# Interface mutants of a nanobody designed against a MerR family regulator

The target is a MerR family transcriptional regulator from Helicobacter rodentium, possibly a single domain of it.

Target sequence: MTYTILEAEHKSGIPSRKIRFWLDKGLFPNIYKDKNGVRLFNQKDIDWLCWINLYRELGMSIKELKYYKDLCEKGDDTLRERLKIIQAQKKKNLAQLAKAQENIAM

Starting nanobody, numbered sequentially: QVQLQESGGGLVQPGGSLRLSCAASGSTIEDNVMGWYRQAPGKQREPVAISDPAGLIAYAEPVKGRFTISRDNAQNKVYLQMNSLKPEDTAVYYCWLLEFANIRSSWGQGTQVTVSS

Folding the sequences together gives this model.
């Protein structure tokens, strides 16, 4: 029920070097370590990896991802604020697309 | 509990087309991240196409321009239109849902796509 970094790579499709980068940035503050100090991922950690990978690709910062995760851990009372964060990211991506299209037309 | 059921896989010749369908129950797709992954024999599972609830879509580089992910929120289904199929597209294709509220993934059982001459 737990996975090494290499097993997490197989389950998520995310390269282990990318996973290690996010570990070093503190995106998994509660990750379990075994008696030898090896980090082990449970299924919730794998799902969080997939979330990080998606929203990093869409331009969300490490700070924003940490804040989002903190809100998730506070439960359903924060659902509305979490929706606002994702909508704000969509606005940023649409604005970037419009700017890129304007630059190409120049 | 979320359940995902894929259909539409099969045997097709190179250059052919298939449309995969994924029916979701136990949660609505409208509010969740939906996607397709694939796993070829002896390879790692890899993302193919991902659609977030805000309408942003990402495709794996090998399938760009050939595959299209789409949603039917009314029928609670997600689709993968696969055109110009190549032998390297041969894999088991999995429907994937990532719950927005709980950050919890759900997987279908997979559907086989075989592209051979």

All structures and changes in binding described here are computed predictions, not measurements.

## 1. R104G

Arg104, in CDR3, only grazes target Asp47. R104G is predicted to leave the nanobody a weaker binder, and the starting design remains the current lead. The mutant cannot be placed reliably on the target, but glycine may loosen the loop.

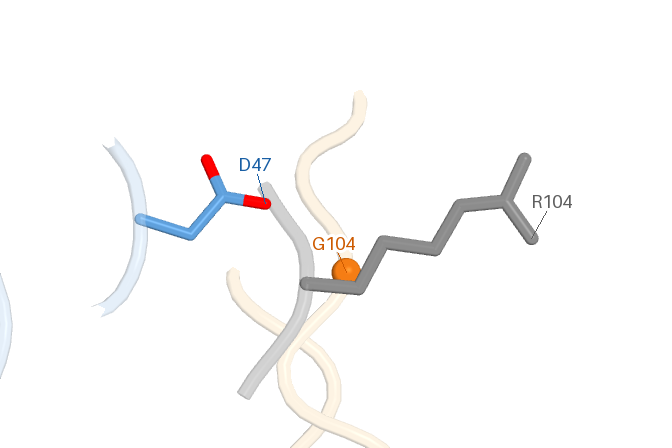
R104G near target Asp47, with the old side chain gray, the new one orange and target residues blue. Throughout, dashed lines are the polar contacts of just the one model drawn; the text goes by what most predictions agree on, which may be fewer bonds.

## 2. W96F and E99L

In CDR3, Trp96 rests against target Cys50, and Glu99 brushes target Trp51. In silico, the mutant's affinity declines relative to the current lead, and both mutations are dropped. Its pose is uncertain, and neither mutation can be singled out.

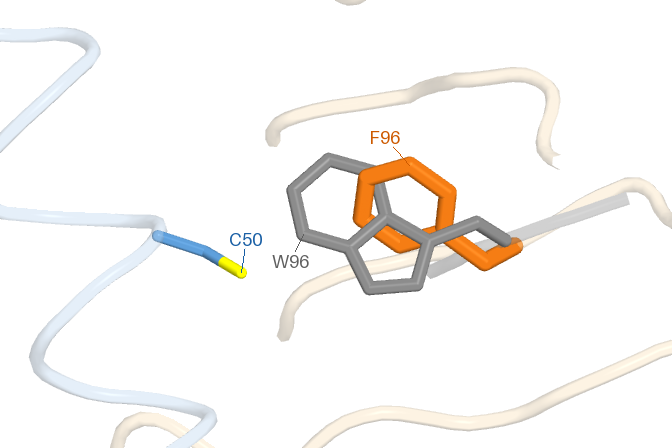
W96F beside target Cys50.

## 3. S105Y

Ser105, in CDR3, hydrogen-bonds to target Asp47 through both backbone and side chain. On this prediction, S105Y would make binding weaker, so serine stays. No dependable pose emerges, though a rigid ring may be unable to reproduce serine's short-range bond.

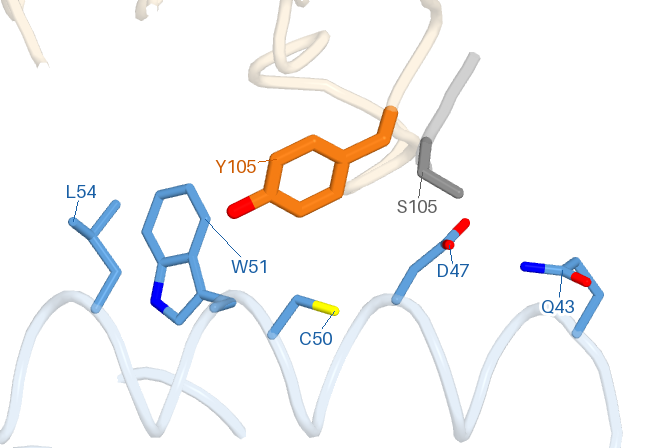
S105Y with target Gln43, Asp47, Cys50, Trp51 and Leu54.

## 4. A101R and S105R

The backbone of CDR3 Ala101 bonds to target Arg82, while Ser105 holds target Asp47. It would seem from the model that the pair leaves affinity about where it was, and the current lead stands.

Arg101 keeps its backbone bond and reaches target Leu79 and Asp76, forming a salt bridge with the latter. Arg105 keeps its own, makes a salt bridge with target Asp47 and touches Cys50, which binder Trp96 releases. Exposed salt bridges may barely repay the cost of shedding water.

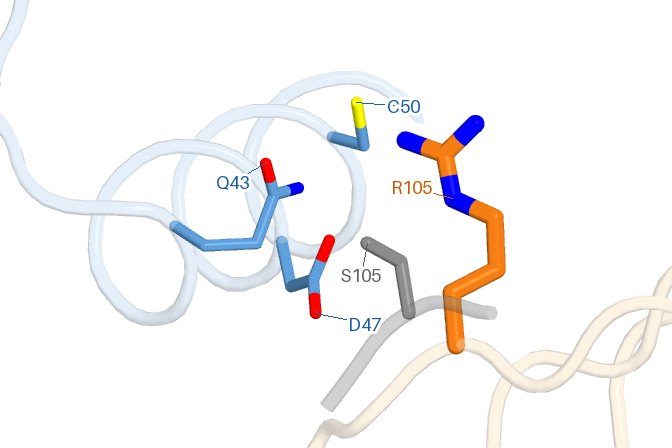
S105R with target Gln43, Asp47 and Cys50.

## 5. V33F and D52H

Val33, in CDR1, lies against target Leu54, and Asp52, in CDR2, hydrogen-bonds to target Tyr55. Together the mutations strengthen predicted binding, and this mutant becomes the current lead.

The pose shifts. Phe33 covers target Leu54 and Tyr55, His52 meets Leu54, and binder Phe100 trades side-chain contact with target Trp51 for a backbone bond. This largely nonpolar patch may prefer rings to a carboxylate, although the two mutations are not separated here.

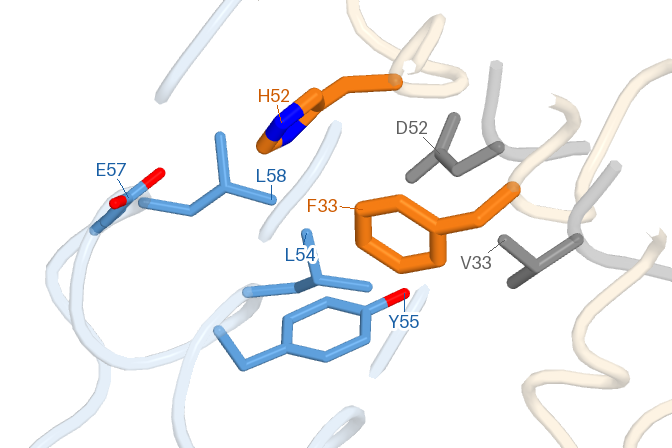
V33F and D52H with target Leu54, Tyr55, Glu57 and Leu58.

## 6. F33V

This mutation restores valine where Phe33 contacts target Leu54 and Tyr55. F33V leaves the nanobody a stronger binder in the model and is carried forward.

Val33 touches only target Leu54, and binder Phe100 loses its backbone bond to target Trp51. However, binder His52 gains target Leu58, binder Asp31 reaches target Leu83, and binder Glu30 forms a salt bridge with target Lys90. The smaller residue probably lets its neighbors settle. D52H, now the only difference from the start, accounts for the net gain.

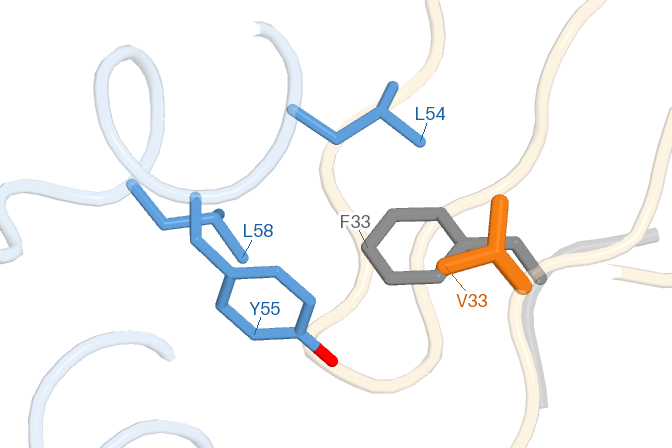
F33V with target Leu54, Tyr55 and Leu58.

## 7. A101I

Ala101 contacts target Arg82 through its backbone. The A101I mutant's computed affinity falls far below that of the current lead, and alanine is retained.

Ile101 adds a backbone bond to target Tyr68 and nestles among Leu79, Arg82 and Leu83. Nearby CDR3 residues also gain contacts, but binder Asp31, His52 and Ala54 lose theirs with target Leu83, Leu58 and Lys90, respectively. Since arginine was tolerated in mutant 4, branching near the backbone is a likelier problem than size.

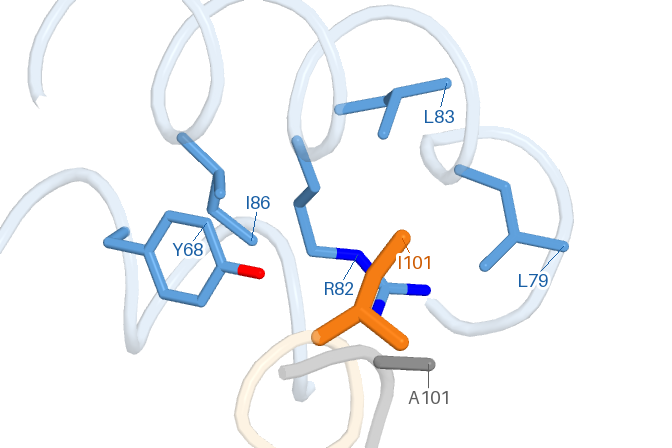
A101I with target Tyr68, Leu79, Arg82, Leu83 and Ile86.

## 8. F100I

Phe100, in CDR3, sits among target Trp51, Leu79, Leu83 and Ile86, with a backbone bond to Tyr68. On this prediction, F100I would make binding stronger, and the mutant becomes the current lead.

Ile100 contacts target Trp51, Tyr55 and Ile86, and its backbone bonds to both Trp51 and Tyr68. Binder Gln44, Ala101 and Asn102 gain hydrogen bonds to target His10, Tyr68 and Arg82, respectively, while binder Glu30, Asp31 and Ala54 lose contacts. A more compact hydrophobic side chain may let the loop seat closer to the target's helices.

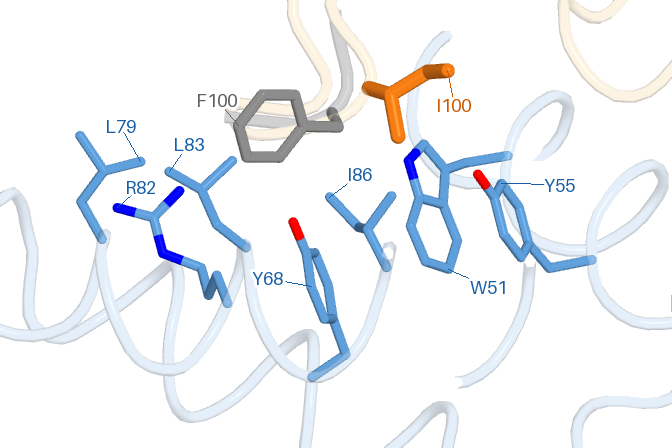
F100I with target Trp51, Tyr55, Tyr68, Leu79, Leu83 and Ile86.

## 9. I103L and R104K

Ile103, in CDR3, lies among target Asp47, Trp48, Trp51, Tyr68 and Cys72, while Arg104 skims Asp47. The pair appears to leave predicted affinity much lower and is discarded.

Leu103 no longer reaches target Asp47 or Tyr68, and Lys104 remains marginal. Leucine's shape may fit poorly, or arginine may support the loop, but these contacts do not settle which.

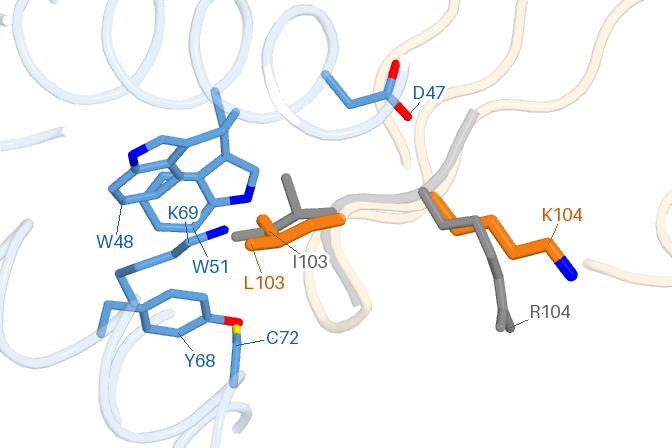
I103L and R104K with target Asp47, Trp48, Trp51, Tyr68 and Cys72.

## 10. L98I

Leu98, in CDR3, leans on target Asp47 and Trp51. L98I greatly weakens modelled binding, so leucine stays.

Ile98 retains only target Trp51, and binder His52 loses its packing against target Tyr55. Moving the branch toward the backbone probably spoils a close fit.

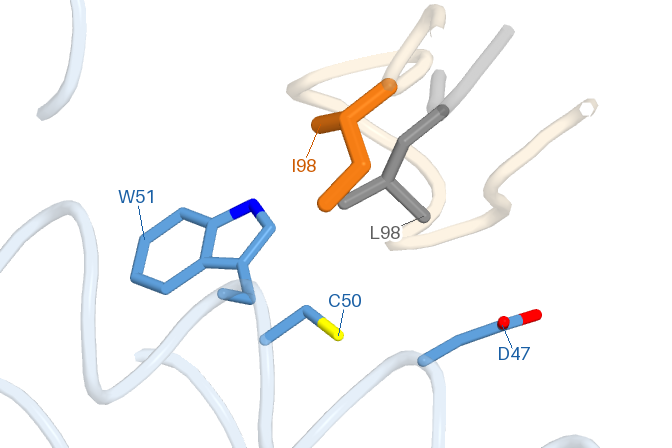
L98I with target Asp47, Cys50 and Trp51.

## 11. L56Y and S105H

Leu56, in CDR2, contacts target Leu54 and Glu57, and Ser105 bonds to target Asp47. The mutations leave the nanobody a much weaker predicted binder, and neither is kept.

Both new residues preserve those interactions, and His105 adds target Gln43. In the framework, Pro47 gains target Gly13, while Gln44 loses its backbone bond to target His10. Such modest changes do not explain the large decline.

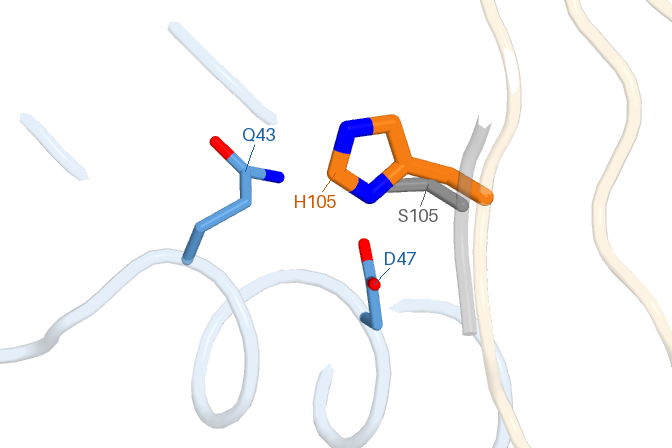
S105H with target Gln43 and Asp47.

## 12. E99I and N102M

In CDR3, Glu99 scarcely contacts target Trp51, and Asn102 hydrogen-bonds to target Arg82. In silico, the mutant's affinity is on par with the current lead, which stays in place.

Ile99 makes no lasting contact, and Met102 only grazes target Asp76, Leu79 and Arg82. Binder Ala54 regains target Lys90, while binder Ile100 loses its bond to target Tyr68. Both mutated positions seem peripheral.

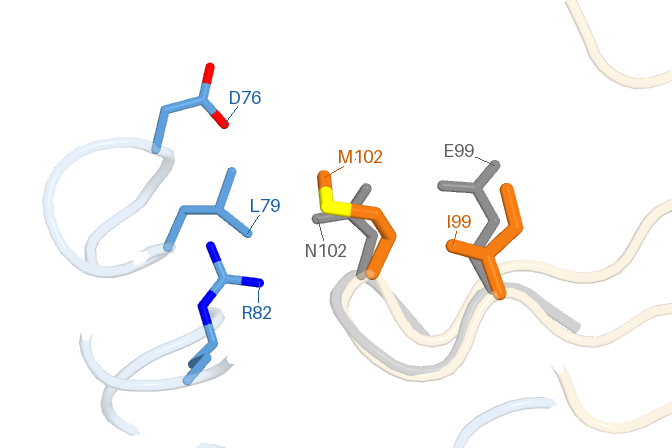
N102M and E99I with target Asp76, Leu79 and Arg82.

## 13. I103A

Ile103 spans target Asp47, Trp48, Trp51, Tyr68 and Cys72. On this prediction, I103A would make binding little different, and it is not adopted.

Ala103 still touches both target tryptophans. Binder Trp96 and Leu98 gain target Cys50, though binder Ile100 loses packing against target Trp51. A methyl group may suffice when the loop can readjust, so lost reach alone is unlikely to explain mutant 9.

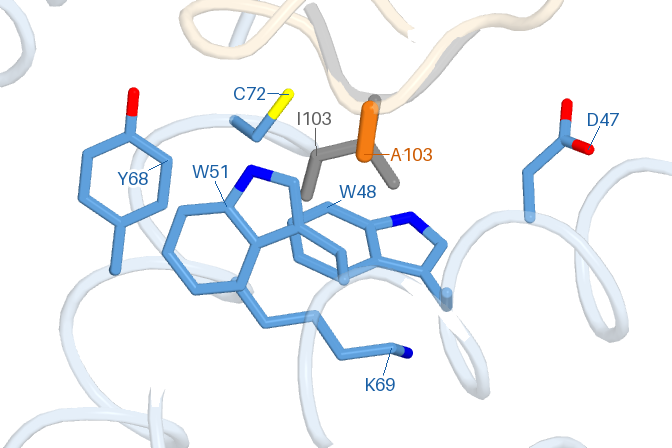
I103A with target Asp47, Trp48, Trp51, Tyr68 and Cys72.

## 14. A101D and S105G

The Ala101 backbone bonds to target Tyr68 and Arg82, and Ser105 bonds to target Asp47. It would seem that these mutations leave computed affinity far lower, and the current lead is unchanged.

The backbone bonds survive, but Asp101 lies against target Leu79, and Gly105 lacks the side-chain bond to target Asp47. Binder Trp96 gains target Cys50, while binder His52 loses packing with target Tyr55. Either a carboxylate beside leucine or the missing hydroxyl could be costly.

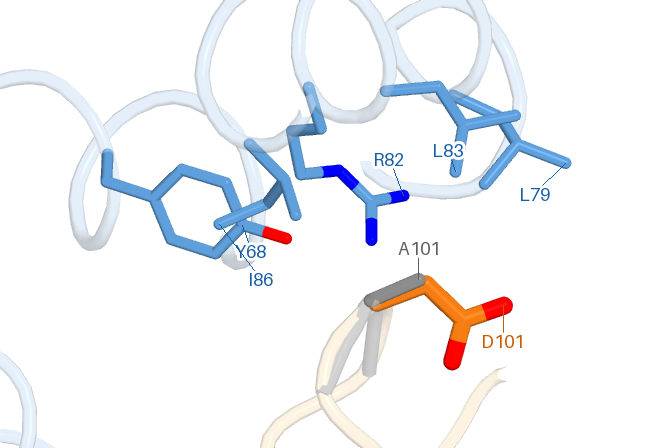
A101D with target Tyr68, Leu79, Arg82, Leu83 and Ile86.

## 15. L56Q

Leu56 rests on target Leu54 and Glu57. L56Q weakens predicted binding and is set aside.

Gln56 loses target Leu54 and merely brushes Glu57 and Leu58. A polar amide is probably a poor cover for this leucine-rich surface.

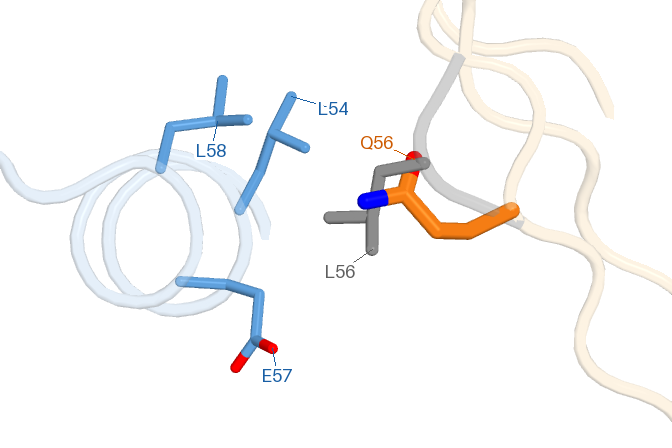
L56Q with target Leu54, Glu57 and Leu58.

## 16. L98W

Leu98 abuts target Asp47 and Trp51. L98W leaves the nanobody a far weaker binder in the model and is not carried forward.

Trp98 contacts target Cys50 and Trp51. Binder Asp31 and Ala101 gain target Lys90 and Leu83, respectively, but binder Val33, Gln44 and His52 lose interactions with target Leu54, His10 and Tyr55. The indole may push the nanobody out of register, again suggesting a site that depends on leucine's shape.

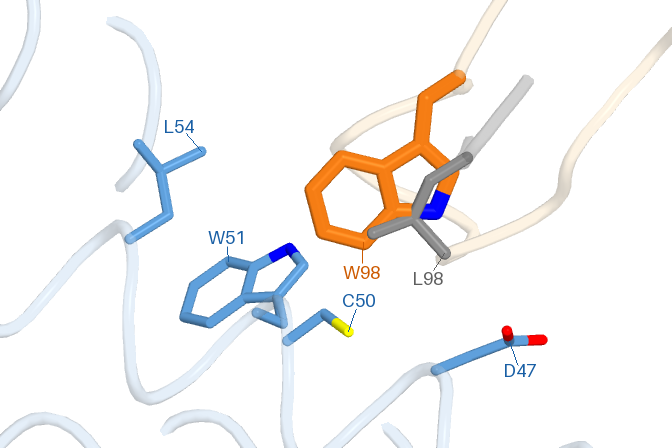
L98W with target Asp47, Cys50, Trp51 and Leu54.

## 17. I103G

Ile103 occupies the pocket lined by target Trp48, Trp51, Tyr68 and Cys72, next to Asp47. In silico, the I103G mutant's affinity declines sharply, and the current lead is retained.

Gly103 makes only faint contact with target Asp47 and the tryptophans. Binder Gln44 releases target His10, and binder Leu56 releases target Glu57. Unlike alanine, glycine offers the rings no methyl group and may make the loop too flexible.

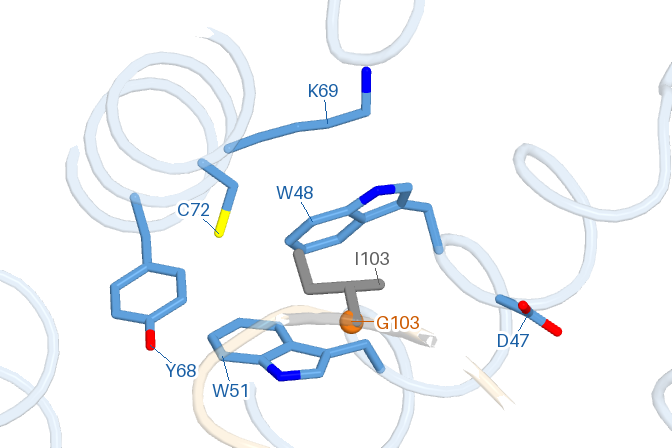
I103G with target Asp47, Trp48, Trp51, Tyr68 and Cys72.

## Final design and target preferences

The best design is mutant 8, which carries D52H and F100I. It has a confidently modelled interface and is predicted to bind far better than the start.

Final sequence: QVQLQESGGGLVQPGGSLRLSCAASGSTIEDNVMGWYRQAPGKQREPVAISHPAGLIAYAEPVKGRFTISRDNAQNKVYLQMNSLKPEDTAVYYCWLLEIANIRSSWGQGTQVTVSS

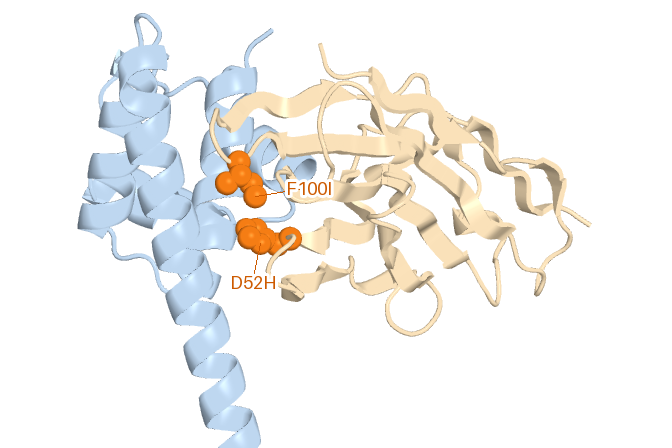
The final complex, with the target pale blue, the binder pale orange and the side chains that differ from the start as orange spheres.

The predictions favor a CDR3 that fits closely around target Trp51: leucine at binder position 98, isoleucine rather than phenylalanine at 100, and isoleucine or alanine at 103. The backbone of binder residues 100 and 101 bonds to target Trp51, Tyr68 and Arg82, and binder Ser105 holds target Asp47. Alanine suits position 101, while positions 99 and 102 appear more permissive.

Over target Leu54, Tyr55 and Leu58, the models prefer binder Val33, Leu56 and His52, whose ring both hydrogen-bonds to Tyr55 and rests against it. They disfavor phenylalanine at binder position 33, glutamine at 56, isoleucine or tryptophan at 98, isoleucine at 101 and glycine at 103. With less structural certainty, they also disfavor glycine at 104 and tyrosine at 105. Added bulk or salt bridges do not by themselves improve predicted binding, and the fit of the whole loop appears to matter more.